User: The target is a DUF4325 domain-containing protein from Brachyspira: MKLVKKYIVLYKDFSPSPFGRYRTDSDVSGEVFREDCLIPSLNKYDKITINLDKLDGIGPSFWDEAFAGLIIHKNYTLDEINKKIQFECSDDKFLIKYIKSFMEKASNLVKK

The starting nanobody, numbered sequentially, is: EVQLVESGGGLVQAGGSLRLSCVASGITISSNIMAWYRQPPGNERDWVATIGSKTKNYADSVKGRFTVSRDNAKNTLYLQMNSLEPEDTATYYCWDLKQDIWGQGTLVTVSS

Co-folded model of the target and the binder:
Amino acid sequence: MKLVKKYIVLYKDFSPSPFGRYRTDSDVSGEVFREDCLIPSLNKYDKITINLDKLDGIGPSFWDEAFAGLIIHKNYTLDEINKKIQFECSDDKFLIKYIKSFMEKASNLVKK
Amino acid sequence: EVQLVESGGGLVQAGGSLRLSCVASGITISSNIMAWYRQPPGNERDWVATIGSKTKNYADSVKGRFTVSRDNAKNTLYLQMNSLEPEDTATYYCWDLKQDIWGQGTLVTVSS
Repeated sequence: MKLVKKYIVLYKDFSPSPFGRYRTDSDVSGEVFREDCLIPSLNKYDKITINLDKLDGIGPSFWDEAFAGLIIHKNYTLDEINKKIQFECSDDKFLIKYIKSFMEKASNLVKK
Repeated sequence: EVQLVESGGGLVQAGGSLRLSCVASGITISSNIMAWYRQPPGNERDWVATIGSKTKNYADSVKGRFTVSRDNAKNTLYLQMNSLEPEDTATYYCWDLKQDIWGQGTLVTVSS
């Protein structure tokens, strides 16, 4: 049975201060978010909305491993991700574009 | 067969304390990211607390009064609630991020 939509509030449902790339870096790292939240949600739901409010100063390693890691390590295409994942952020309009830039770079790399 | 079962709710006077338990079966929770939410009567679910393997985070309204913890030997998540106020009246739910499952809830009523 597939479910239609899931809403994730990263600040509440995961961490107000995600940090690091791998599980060995922290228990709220990019790898942890990808493997324990994103992948299970992508398998269970048609569409996922991720609210990014109240997150400030999160480092590039987290975003890269969490989202670009779907492309690099989990065989997702950028088109699949754009279809299935929507971002919301009311307090930093540039954060969504920043996150998407990691995925675009990863998509170009794997297509070579 | 994966289940979370909350218990420990009840009627308590303002200023009192309760400890809620969430017993997990079908999974081992020892390092999972888990959360407590509550739903006041007639309202939406509100975030209370999130626990990872080393991190604990709380909603502002409960900071200093509530403590989330875990007993790995008993596969059980706890919420210690001190200095209870009538506005803490709600059904309390535990949630596991990885499995994306909720318990049935346990009702806490705080009388003035």

Reply: Every structure here, and every gain, loss or neutral effect, is computed rather than measured.

User: The first trial is G52A+L97Y. The binder's G52, in CDR2, grazes target D27, and L97, in CDR3, rests against target F14, D36 and C37. Is binding lost?

Reply: Yes, predicted binding declines sharply, and the starting design remains the incumbent. The variant has no reliable pose, and neither mutation can be blamed alone.

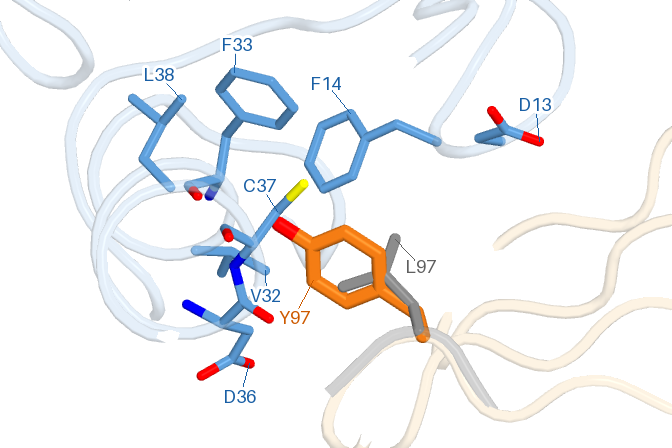
L97Y overlaid on the starting pose near F14, D36 and C37, with the old side chain gray, the new one orange and target residues blue. These views use one predicted model apiece and draw its polar contacts as dashes; a bond that most other predictions lack is treated as absent in the text.

User: Q99, in CDR3, only brushes target K44. Would Q99L strengthen the grip?

Reply: Yes, it strengthens predicted binding and becomes the incumbent. L99 hydrogen-bonds to K44 through backbone, while the binder's T55 gains hydrogen bonds and packing with target D27. The benefit may come from how the whole binder settles.

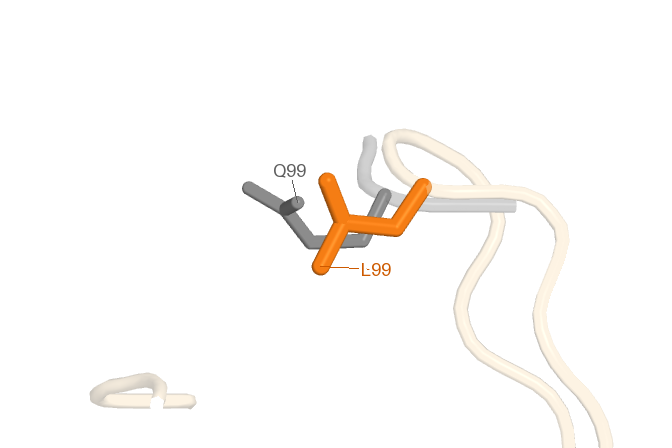
Q99L, with no target residue close enough to draw.

User: I33, in CDR1, contacts target F14, and L97 now leans on target C37. Does I33V+L97F improve or worsen binding?

Reply: It improves predicted binding, and both mutations carry forward. V33 keeps the F14 contact, while F97 reaches target I8, D13 and C37 and makes a backbone hydrogen bond to target K6. The binder's T55 shifts its packing from target D27 to V28, and two salt bridges disappear, binder K98 to target D36 and binder D100 to target K6. The ring's broader reach plausibly outweighs those losses, though its effect isn't isolated.

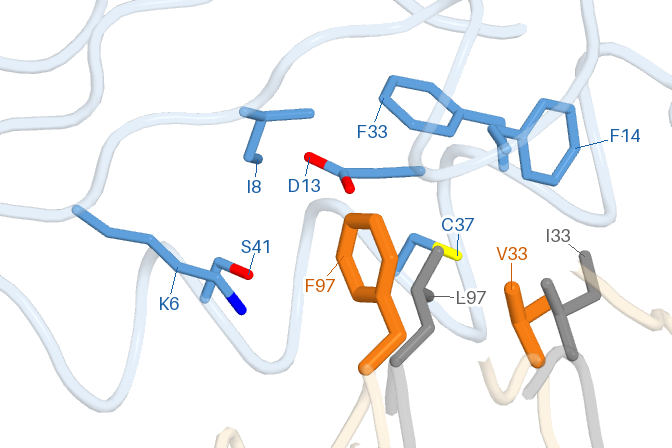
I33V+L97F with target K6, I8, D13, F14 and C37.

User: T55, in CDR2, hydrogen-bonds to target D27 through both backbone and side chain, and touches target V28. Is T55V worth synthesizing for tighter binding?

Reply: No, it is predicted to bind far worse, with no dependable pose. Valine has nearly threonine's shape but no hydroxyl, which suggests the side-chain hydrogen bond to D27 matters.

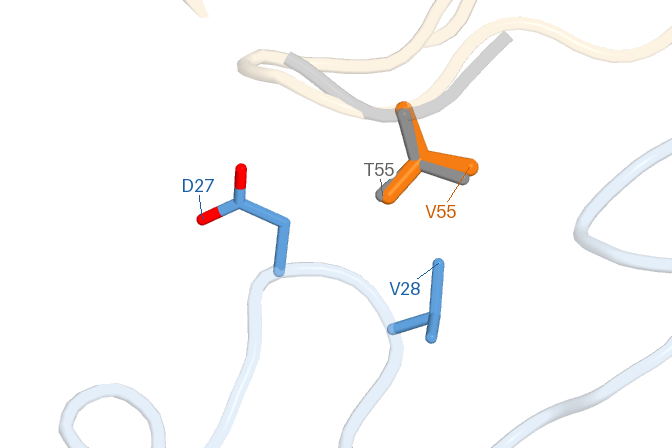
T55V beside target D27 and V28.

User: G52 still skims target D27, and L99 has its backbone bond to target K44. Should I prioritize G52V+L99W?

Reply: Yes, predicted binding rises, and this becomes the incumbent. V52 nestles against target F14 and V28, while W99 keeps the K44 bond. The binder's S53 trades its hydrogen bonds to D27 for packing, T55 packs against D27 again, and K98 leaves target D36. Valine probably helps by covering a hydrophobic patch that glycine cannot reach.

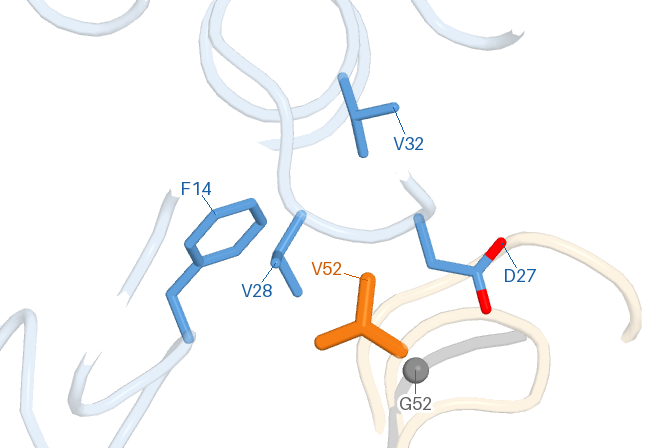
G52V among target F14, D27, V28 and V32.

User: S31, in CDR1, has no lasting target contact. F97 lies against target K6, I8, D13 and C37, with a backbone bond to K6. Is binding lost with S31T+F97I?

Reply: Yes, predicted binding drops steeply. T31 likewise makes no lasting contact. I97 retains the backbone bond but packs only against D13, so losing the ring's coverage is the likelier cause.

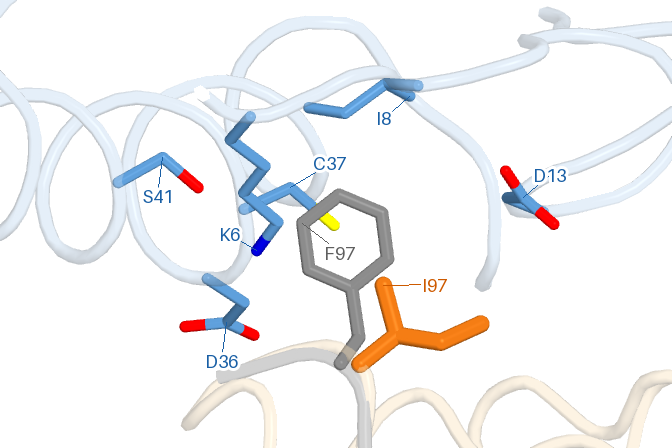
F97I near target K6, I8, D13 and C37.

User: K98, in CDR3, now rests on target P40. Would K98S tighten the grip?

Reply: No, it weakens the predicted grip. S98 still touches P40 and even adds a backbone hydrogen bond to target K44, so the contacts don't explain the decline. Lysine's length or its charge near target D36 may count.

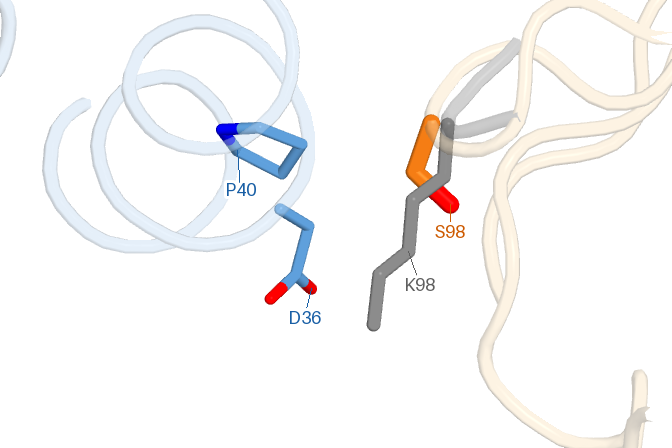
K98S beside target D36 and P40.

User: S53, in CDR2, sits against target D27. Can you tell me whether S53G improves or worsens binding?

Reply: Neither; it looks neutral in the predictions, and the incumbent keeps S53. G53 hardly reaches D27, suggesting that serine's packing contributes little.

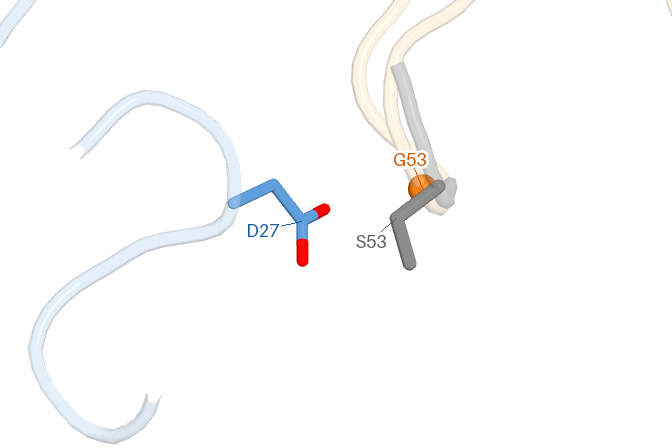
S53G next to target D27.

User: S53 touches target D27, and W99 bonds to target K44 through backbone. Is S53G+W99L worth making?

Reply: Probably not; predicted binding is about unchanged, so the incumbent stays. G53 again only grazes D27, and L99 preserves the K44 bond. The tryptophan ring seems dispensable, which points to V52 as the source of the G52V+L99W gain.

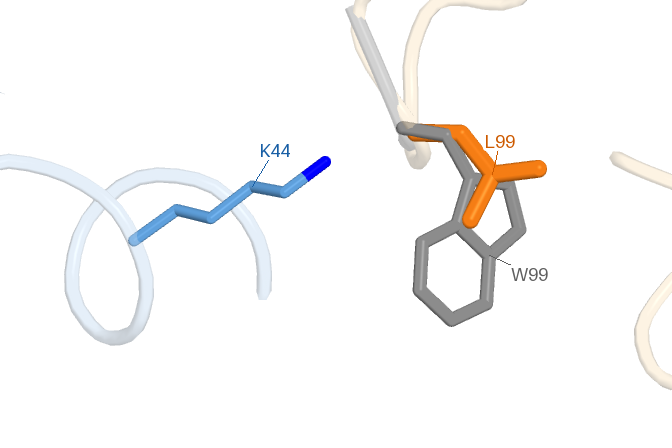
W99L next to target K44.

User: K54, in CDR2, has a backbone hydrogen bond to target D27, and K98 contacts target P40. Should I prioritize K54T+K98S?

Reply: No, predicted binding falls. T54 bonds to D27 through its side chain instead, and S98 stays on P40. K98S is unfavorable by itself, so it could account for the drop, leaving K54T's effect uncertain.

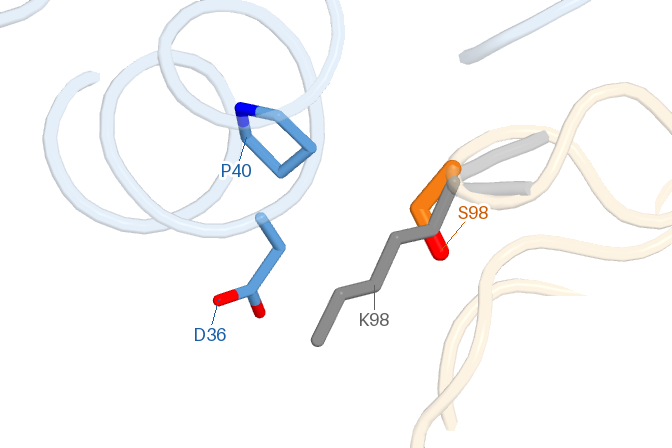
K98S with target D36 and P40.

User: N57, in CDR2, leans against target P16. Does N57R cost any binding?

Reply: Yes, predicted binding declines severely, and no convincing pose emerges. The long, charged arginine may not fit where the compact asparagine meets this target loop.

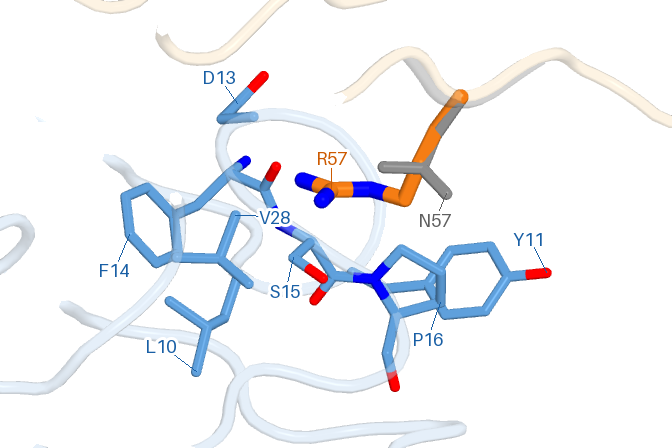
N57R overlaid on the incumbent's pose near target F14, S15 and P16.

User: T55 hydrogen-bonds to target D27 and packs against it and V28. W95, in CDR3, lies against target D13. Would T55R+W95R strengthen the grip?

Reply: No, the predicted grip is far weaker, and the pose is uncertain. Arginines near aspartates sound attractive, but these replace a short hydroxyl-bearing side chain and a flat ring. Given T55V, losing threonine could be enough, though the two effects can't be separated.

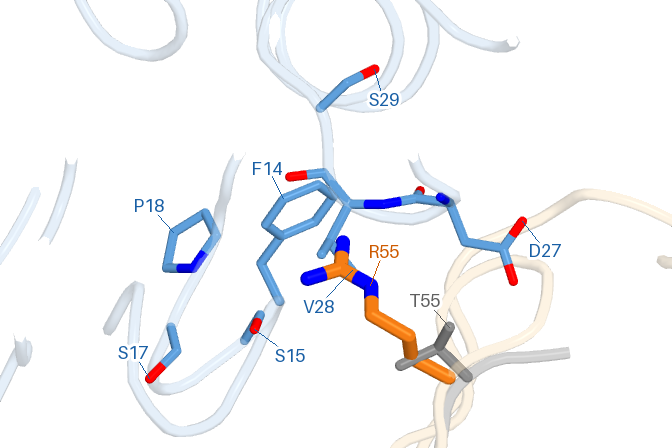
T55R overlaid on the incumbent's pose near target D27 and V28.

User: V52 contacts target F14 and V28, and S53 contacts target D27. Is V52M+S53G better or worse for binding?

Reply: Much worse in the predictions, with no trustworthy pose. Since S53G alone is neutral, V52M is the main suspect. Methionine is probably too long for a space that suits valine.

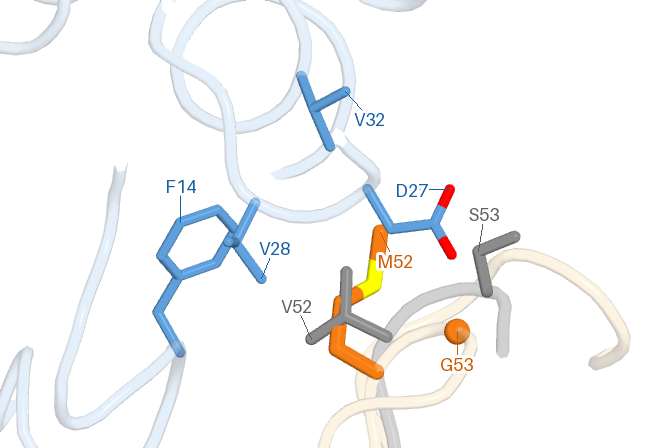
V52M+S53G with target F14, D27, V28 and V32.

User: F97 spans target K6, I8, D13 and C37. Is F97L worth synthesizing?

Reply: No, it is expected to bind far worse and yields no reliable pose. Leucine is tolerated here in the starting design, so the incumbent's interface seems to have come to depend on the ring.

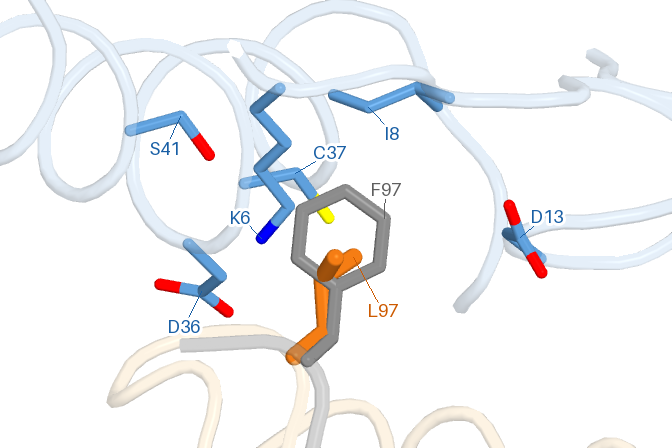
F97L near target K6, I8, D13 and C37.

User: S53 rests on target D27. D100, in CDR3, touches target K6 and Y45 and hydrogen-bonds to Y45. Should S53R+D100L be a priority?

Reply: No, predicted binding falls a long way, and the pose is unresolved. Leucine cannot make the Y45 hydrogen bond or complement K6's charge, and arginine may crowd D27. Either could be responsible.

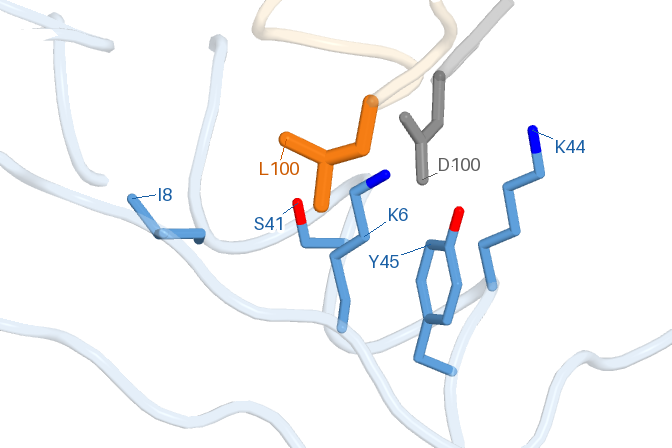
D100L near target K6, K44 and Y45.

User: F97 covers target K6, I8, D13 and C37, while D100 engages target K6 and Y45. Is binding lost with F97M+D100T?

Reply: Yes, the predicted loss is large, with no credible pose. Methionine lacks the flat ring and threonine the negative charge, so both may contribute.

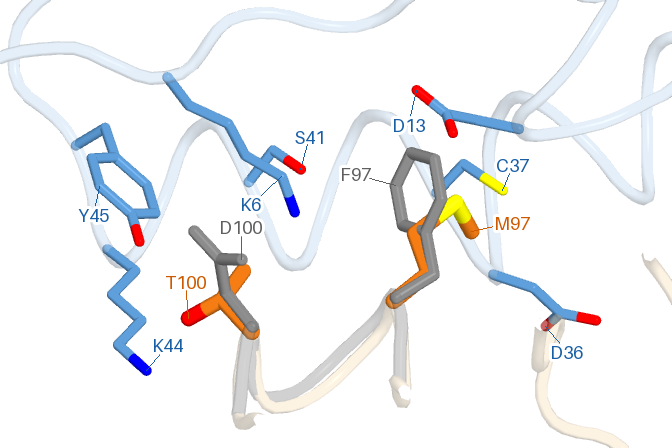
F97M+D100T overlaid on the incumbent's pose near target K6, D13, C37 and Y45.

User: With F97 and D100 making those same contacts, would F97Y+D100L strengthen the grip?

Reply: No, it greatly weakens the predicted grip, again without a dependable pose. Tyrosine keeps the ring, but its hydroxyl may be hard to accommodate, and leucine removes the carboxylate beside target K6 and Y45. Neither mutation is tried alone, so the cause stays open.

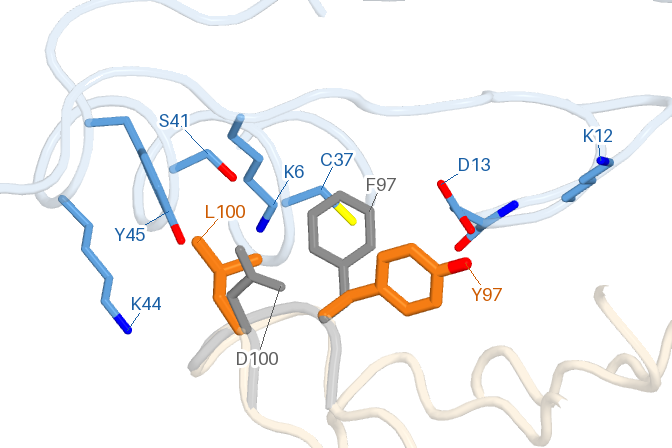
F97Y+D100L overlaid on the incumbent's pose near target K6, D13, C37 and Y45.

User: Which design is best overall?

Reply: The incumbent from the fifth trial, which differs from the start by I33V+G52V+L97F+Q99W. It has a confidently modelled interface and is predicted to bind far better than the start.

Its sequence is: EVQLVESGGGLVQAGGSLRLSCVASGITISSNVMAWYRQPPGNERDWVATIVSKTKNYADSVKGRFTVSRDNAKNTLYLQMNSLEPEDTATYYCWDFKWDIWGQGTLVTVSS

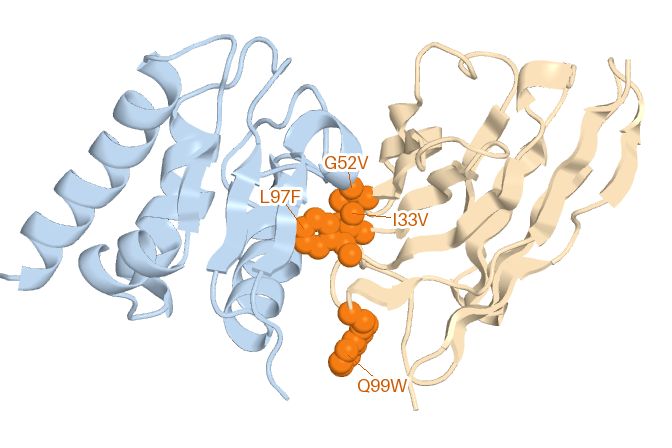
The final complex, with the target pale blue, the binder pale orange and the changed side chains as orange spheres.

User: What does this target want from a binder?

Reply: The predictions favor phenylalanine at binder position 97, spanning target K6, I8, D13 and C37, and a compact hydrophobic valine at 52, against target F14 and V28. They also favor T55's hydroxyl for target D27, N57 against target P16 and K98 against target P40. D100 by target K6 and Y45 looks worth keeping, although it is never changed alone.

The binder's framework contributes hydrogen bonds, from Y37 to target D13 and from W47 and T50 to the backbone of target K12, but none is tested. V33 on target F14 and W95 on target D13 add packing whose individual value is unknown.

There is some freedom at binder position 53, which accepts serine or glycine, and at 99, which accepts tryptophan or leucine. The predictions argue against aliphatic replacements for F97, valine at 55, arginine at 57, serine at 98 and probably a long side chain at 52.